The target is a nucleotidyltransferase domain-containing protein from Moraxellaceae.

Target sequence: MHSLTISAQDLQVIRQILPKIGYRVCAFGSRTKDTAKPYSDLDLVIMSDEPISLAKLGEIKEAFAESDLTYKVDVSDWASLSEEFRQRIEPDLVKIGF

Starting antibody Fv, with heavy (HC) and light (LC) chains each numbered sequentially: VH: QVQLQESGPGLVKPSETLSLTCSVSGGSISDYYWTWIRQPPGKGLEWVGYITYFGVTEYNPSLKSRITISVAPSKNHFSLELTSMTAADTAVYYCARGKVGLSVEIDYWGQGTLVTVSS VL: DIVMTQSPVSLPVTPGEPASISCNSSQSLDFVKGYNQLDWYLQKPGQSPKLMIYLASTRYFGVPDRFSGSGSGTDFTLKISRVEAEDVGVYYCMQNDEPPLTFGPGTRVDIK

A model of the two together, with the target as the first chain:
Amino acid sequence: MHSLTISAQDLQVIRQILPKIGYRVCAFGSRTKDTAKPYSDLDLVIMSDEPISLAKLGEIKEAFAESDLTYKVDVSDWASLSEEFRQRIEPDLVKIGF
Amino acid sequence: QVQLQESGPGLVKPSETLSLTCSVSGGSISDYYWTWIRQPPGKGLEWVGYITYFGVTEYNPSLKSRITISVAPSKNHFSLELTSMTAADTAVYYCARGKVGLSVEIDYWGQGTLVTVSS
Amino acid sequence: DIVMTQSPVSLPVTPGEPASISCNSSQSLDFVKGYNQLDWYLQKPGQSPKLMIYLASTRYFGVPDRFSGSGSGTDFTLKISRVEAEDVGVYYCMQNDEPPLTFGPGTRVDIK
Repeated sequence: MHSLTISAQDLQVIRQILPKIGYRVCAFGSRTKDTAKPYSDLDLVIMSDEPISLAKLGEIKEAFAESDLTYKVDVSDWASLSEEFRQRIEPDLVKIGF
Repeated sequence: QVQLQESGPGLVKPSETLSLTCSVSGGSISDYYWTWIRQPPGKGLEWVGYITYFGVTEYNPSLKSRITISVAPSKNHFSLELTSMTAADTAVYYCARGKVGLSVEIDYWGQGTLVTVSS
Repeated sequence: DIVMTQSPVSLPVTPGEPASISCNSSQSLDFVKGYNQLDWYLQKPGQSPKLMIYLASTRYFGVPDRFSGSGSGTDFTLKISRVEAEDVGVYYCMQNDEPPLTFGPGTRVDIK
């Protein structure tokens, strides 16, 4: 099982954004597989049962873009992902904000 | 095999501070929720809080003002300080390891150490 | 905080017979569909608790298959298909959906 390669300072920034999202969130990708570089993207997925609106997704992306994080935050919607992609990332999922 | 072992005083005077240390052997201190849980004699389990390797903490709101949890990665230890002890704080204190992932199950527990607050 | 409840409080059992323990949460533990954030722990007399089931229904390594977990949302069940003497102890459910982590009050399983 994997680490979450995010500093305590950055996690605090993320935790201030999470309540505004209104959904549960997981990380995946390089920052959960010990392959991250300092400027690696943070890959987030919104853990939804039904597709979320484009307006809501835009609000979430904007909140991260306006934050003090120094790297890009890629945000996906779990319900909108293909089954193949979900199966591929599922072993790497890490709850964010826990 | 990962092993967790609590150490610290078994007797604490009222109003004083409890200080416990958990030693982690057979594994790295990184990449887990390093957790304290307590159990008053004859009663159920109460989560005290956790710390991550990176210093992120979560504390039980019922105890939050009295808790400090810290990690010493170079010693493979993490610690609990609980201030202003009263008889209500008498319990077996467990250190434990919470998984980091889609679920956060507690897969390894220490043996527990009884802490008695005597008046 | 998420409040956890369990029933029954005490469950006397006859070896070889089935047993069932209920756990309820004050809010849904369904983190995303199919991923219910509910664990079961067994504390045998004089021992530390041990993980039995996580994600509502996944048996932890080394746990006998006579133990099964089920349920979703707010209602969960732990079943023992044929109780053995070594199954005596207190069973706790615990939610790990959000901090603070909270345990049920426990169900004591004893031999009649």

All structures and changes in binding described here are computed, not measured.

The predicted verdict on the first mutant, HC V56->Y with HC T57->V, is greatly reduced binding. In the starting design, which serves as the reference, HC V56 rests against target A8 and L11, while HC T57 only grazes target R15. Tyrosine may be too bulky here, but the mutant cannot be placed reliably and neither change is tested alone.

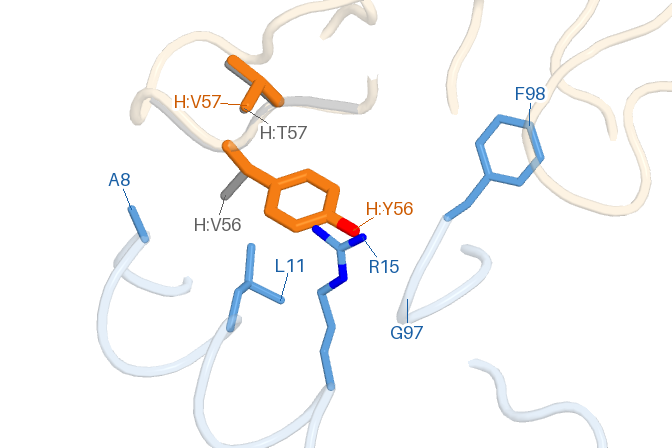
HC V56->Y and HC T57->V are overlaid on the reference pose near target A8, L11 and R15, with old side chains gray, new ones orange and target residues blue. The close-ups each come from a single predicted structure, whose polar contacts are dashed; only those that persist from model to model count as bonds in the text.

Computationally, the binder carrying HC G101->A binds far less favorably than the reference. The glycine, in CDR-H3, forms a backbone-to-backbone hydrogen bond with target K95. Alanine could in principle keep that bond, yet no dependable pose emerges, and the contacts leave the loss unexplained.

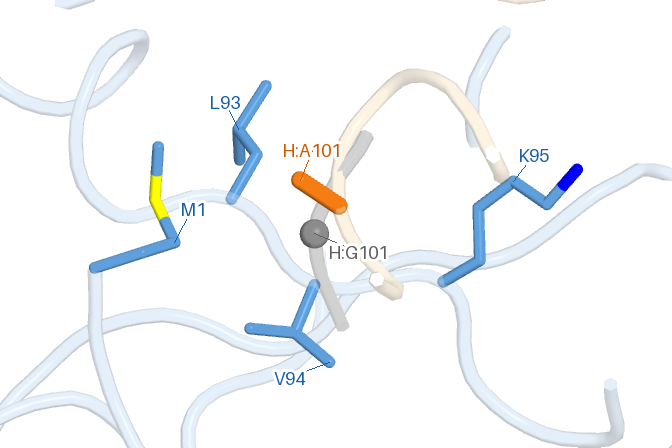
HC G101->A is overlaid on the reference pose beside target L93, V94 and K95.

The mutant combining HC T57->V, HC L102->Y and LC L101->G has much weaker predicted binding than the reference, and its placement is uncertain. HC L102 originally meets target L93 through both nonpolar contact and a backbone hydrogen bond, and LC L101 lies against target F98. Enlarging one leucine and removing the other's side chain could each spoil the fit.

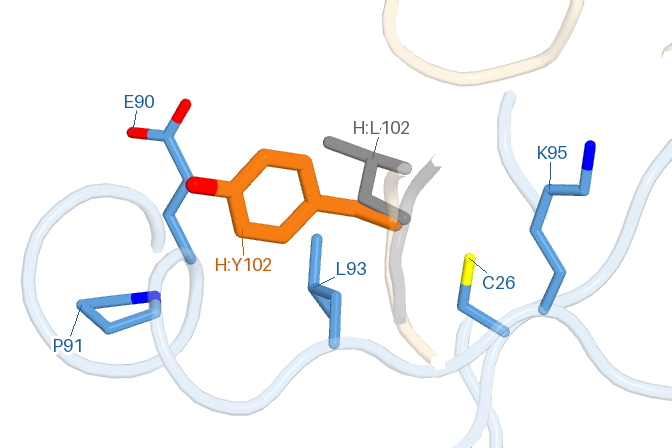
HC L102->Y is overlaid on the reference pose near target E90, P91 and L93.

For HC Y50->K, HC F54->D and HC G101->R, the prediction is improved binding, and this mutant becomes the reference. Where HC F54 made only glancing contact, the aspartate sits against target A8 and L11, hydrogen-bonds through its backbone to Q12 and forms a salt bridge with R15. HC R101 keeps the backbone bond to target K95 and adds a bond to the P91 backbone, so glycine is not essential there. HC K50 retains the tyrosine's bond to the target F98 backbone, but loses the ring contact and brings positive charge near R15.

Nearby, HC T52 now bonds to target R15, and HC Y53 engages target L11 and the I6 backbone. HC V56 leaves target A8 and L11, and HC E58 loses its salt bridge to R15. The gain cannot be assigned to any single change.

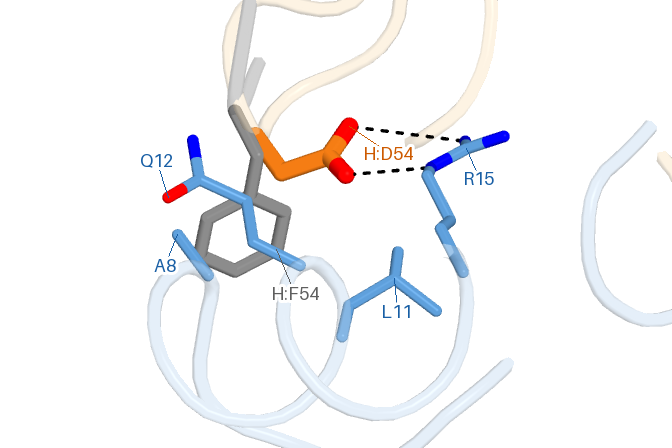
HC F54->D is shown with target A8, L11, Q12 and R15, the old binder overlaid on the new pose.

With HC T52->K, HC R101->K and LC D97->F, the modelled binder compares very unfavorably with the reference, and its pose shifts. HC K52 exchanges the bond to target R15 for bonds to the L4 and I6 backbone. HC K101 still reaches target P91 but gives up the backbone pairing with K95. LC F97 touches target R24 but cannot form the aspartate's salt bridge. The lost polar pairings plausibly outweigh the new contacts.

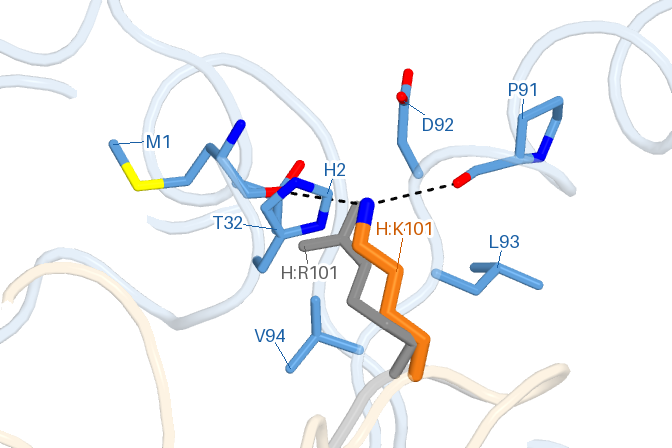
HC R101->K is shown with target M1, H2, P91 and V94.

Assessed next is HC Y32->N with HC R101->H and LC Y35->W, whose predicted binding is far below that of the reference. No trustworthy pose is obtained. HC Y32 only brushes target H2, but histidine lacks the reach of HC R101 toward target P91. Tryptophan lacks the hydroxyl of LC Y35, which lies against target W78 and bonds to E90. Either difference might contribute.

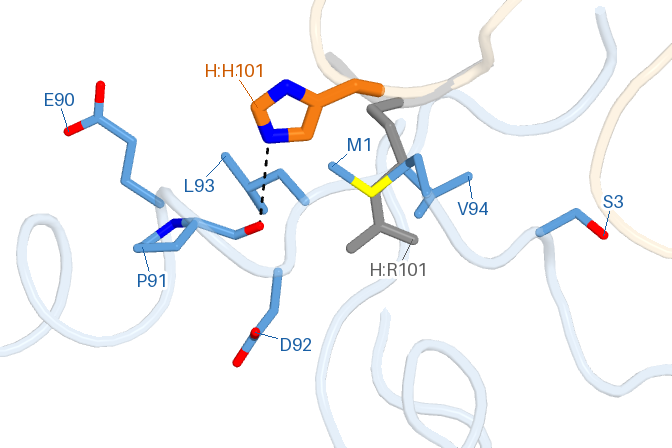
HC R101->H is shown near target P91, D92, L93 and V94.

The computed verdict on HC Y32->F with HC S103->T is sharply reduced binding. Both positions touch the target only lightly before and after, so their own contacts explain little. Elsewhere, HC Y33 loses target F98, and HC T52 loses its bond to target R15.

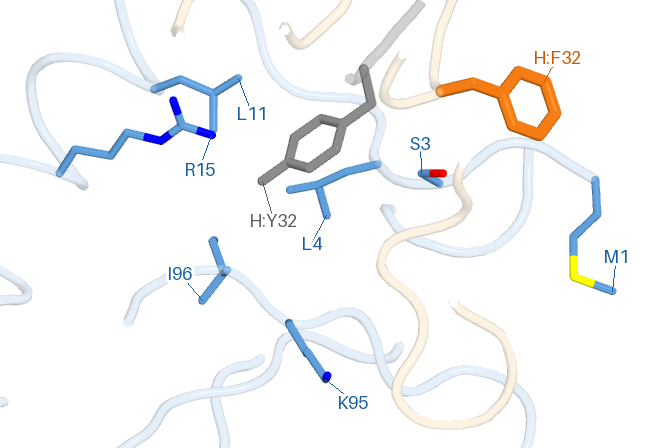
HC Y32->F is shown with target residues including M1, S3 and L4.

In the model, the binder carrying LC F31->I compares favorably with the reference and replaces it. Isoleucine keeps this CDR-L1 position against target R24, M47 and K95 while giving up C26. Neighboring LC V32 gains contact with target S48, and LC Y35 loses its hydrogen bond to target E90. The smaller, branched side chain may let the loop settle more comfortably.

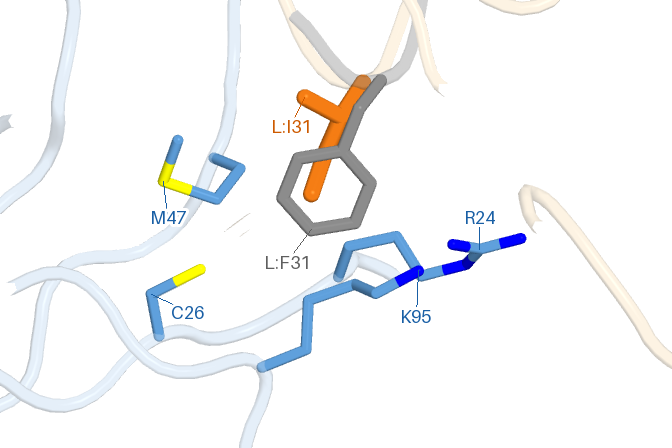
LC F31->I is shown with target R24, C26, M47 and K95.

The mutant with HC Y32->D, HC L102->N and LC D97->Y is expected to bind much more weakly than the reference. It adopts a different pose, with HC N102 at target Q12 and R15 instead of L93, and HC D32 skimming target P19. LC Y97 keeps neither the salt bridge nor the backbone bond to target R24. Removing both a nonpolar anchor and a charge pair may undermine the original arrangement.

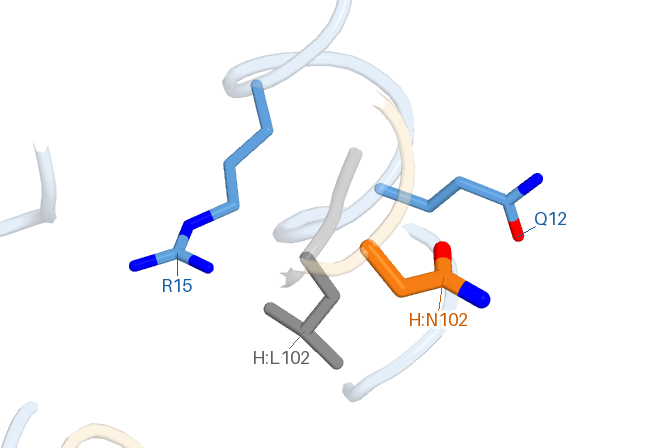
HC L102->N is shown with target Q12 and R15, the old binder overlaid on the new pose.

The prediction for HC V104->D is a large drop in binding. The valine lies against target F98, whereas the aspartate pairs with target K95 in a salt bridge. HC Y33 also loses target F98, and HC T52 loses target R15. Although HC D31 and HC R101 gain hydrogen bonds, nonpolar contact with the target's aromatic ring appears to be worth more.

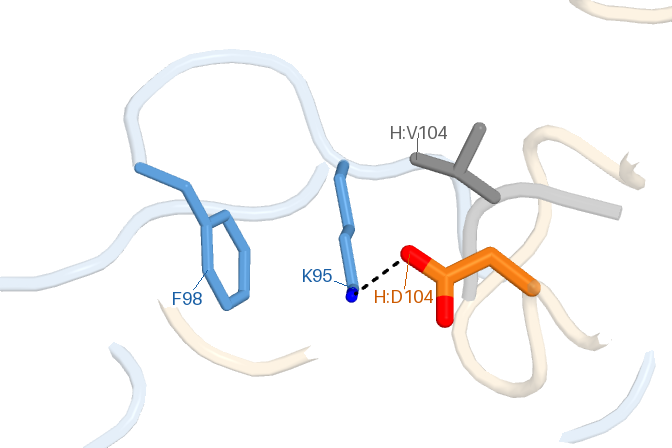
HC V104->D is shown with target K95 and F98.

Computationally, HC L102->I with LC Y35->R performs far worse than the reference, and the complex is poorly defined. Isoleucine branches closer to the backbone than leucine and may disturb the pairing with target L93. Arginine could complement target E90, but it removes the ring that lay against E90 and W78. The two effects cannot be separated.

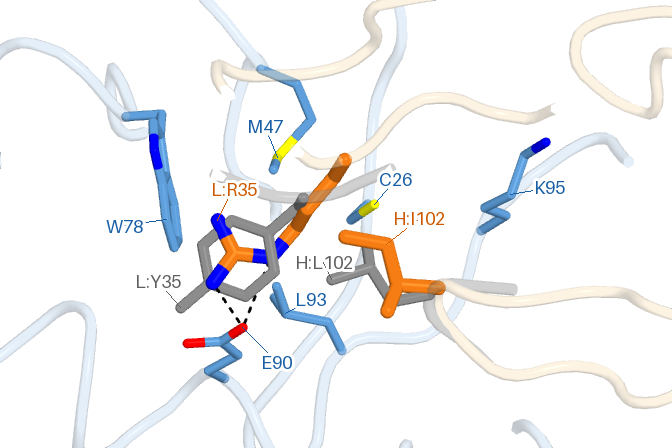
HC L102->I and LC Y35->R are shown near target W78, E90, L93 and K95.

For the mutant bearing HC T52->A, HC V100->Y and LC N96->R, modelled binding is much weaker than that of the reference. Alanine removes the hydroxyl that bonds to target R15. HC V100 and LC N96 use their backbones to bond to target S3 and K95, respectively, and larger side chains might crowd these close approaches. Without a reliable pose, this remains conjecture.

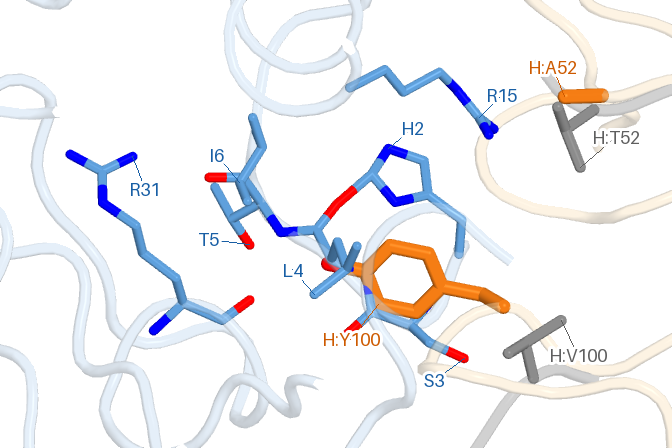
HC V100->Y and HC T52->A are overlaid on the reference pose near target S3, L4 and R15.

The predicted verdict on HC R97->K with HC G98->L is improved binding, and the mutant is carried forward as the reference. HC position 97 makes no stable target contact with either residue, but the leucine reaches target F98, which glycine did not. HC K50 and HC V100 also close on that ring as LC P99 leaves it. HC K50 no longer sits near target R15, and HC T52 loses its bond there. Better nonpolar enclosure of target F98 is a likely explanation, though the leucine is not tested alone.

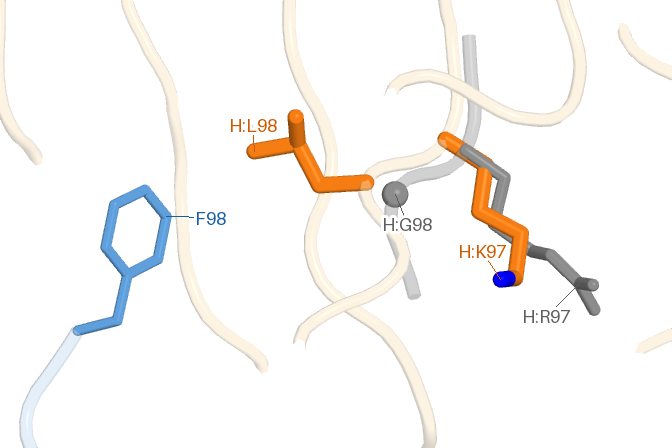
HC G98->L and HC R97->K are shown with target F98.

The binder carrying HC Y53->Q and HC V100->D is computed to bind far less well than the reference and has no well-defined position. Glutamine removes a ring that covers target A8 and L11 and bonds to the I6 backbone. Aspartate puts charge where valine touches target F98. Both changes plausibly sacrifice nonpolar contact.

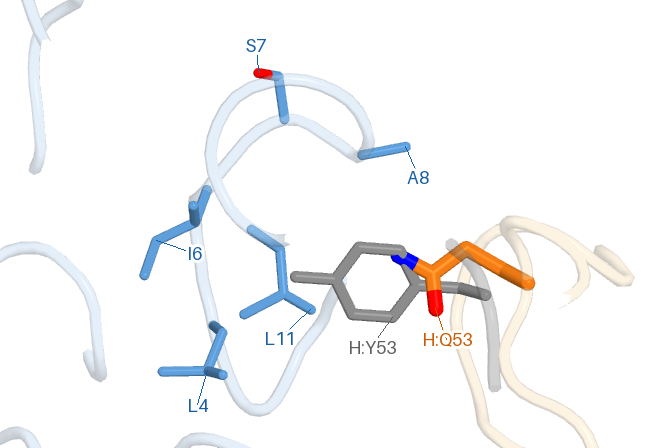
HC Y53->Q is overlaid on the reference pose near target I6, A8 and L11.

With HC D54->S, LC K33->N and LC N96->Q, predicted binding falls well short of the reference. HC S54 only skims target A8, losing the R15 salt bridge and the bond to Q12. LC N33 loses the backbone bond to target D49, and HC Y53 releases target I6 and A8. LC Q96 adds a hydrogen bond to target K95, which apparently does not compensate.

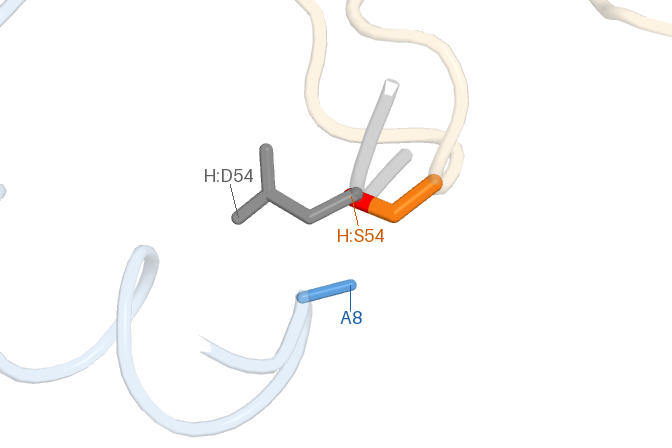
HC D54->S is shown with target A8, the old binder overlaid on the new pose.

The best design overall carries HC Y50->K, F54->D, R97->K, G98->L and G101->R, together with LC F31->I. It is predicted to bind far better than the starting design, through a confidently modelled interface.

Final sequence: VH: QVQLQESGPGLVKPSETLSLTCSVSGGSISDYYWTWIRQPPGKGLEWVGKITYDGVTEYNPSLKSRITISVAPSKNHFSLELTSMTAADTAVYYCAKLKVRLSVEIDYWGQGTLVTVSS VL: DIVMTQSPVSLPVTPGEPASISCNSSQSLDIVKGYNQLDWYLQKPGQSPKLMIYLASTRYFGVPDRFSGSGSGTDFTLKISRVEAEDVGVYYCMQNDEPPLTFGPGTRVDIK

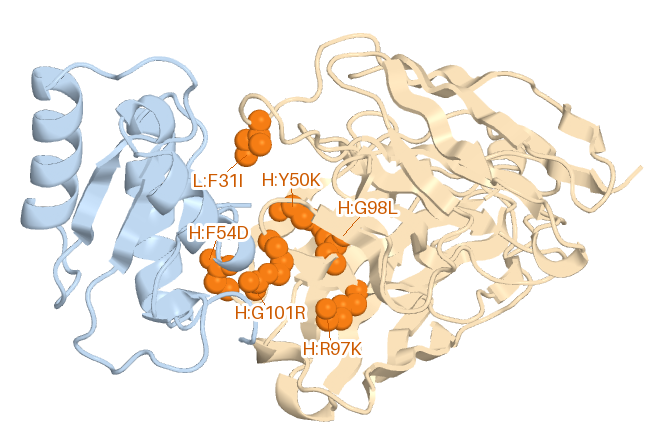
The final complex is shown with the target pale blue, the binder pale orange and side chains that differ from the start as orange spheres.

Against this target, the predictions favor nonpolar contact around target F98, supplied by HC Y33, L98, V100 and V104 along with HC K50. They also favor backbone pairing of HC R101 and L102 with target K95 and L93, supported by LC Q37 and N96 bonding to K95. Acidic residues suit HC 54 and LC 97, opposite target R15 and R24. Tyrosines at HC 53 and LC 35 cover target A8 and L11, and W78 and E90, respectively, while isoleucine is preferred to phenylalanine at LC 31, beside target M47.

The predictions argue against placing acidic residues beside target F98, removing either arginine salt bridge, or replacing HC R101, HC L102 or those tyrosines. Most of these cautions come from combined changes, so they are less certain than the single-change results at HC 104 and LC 31.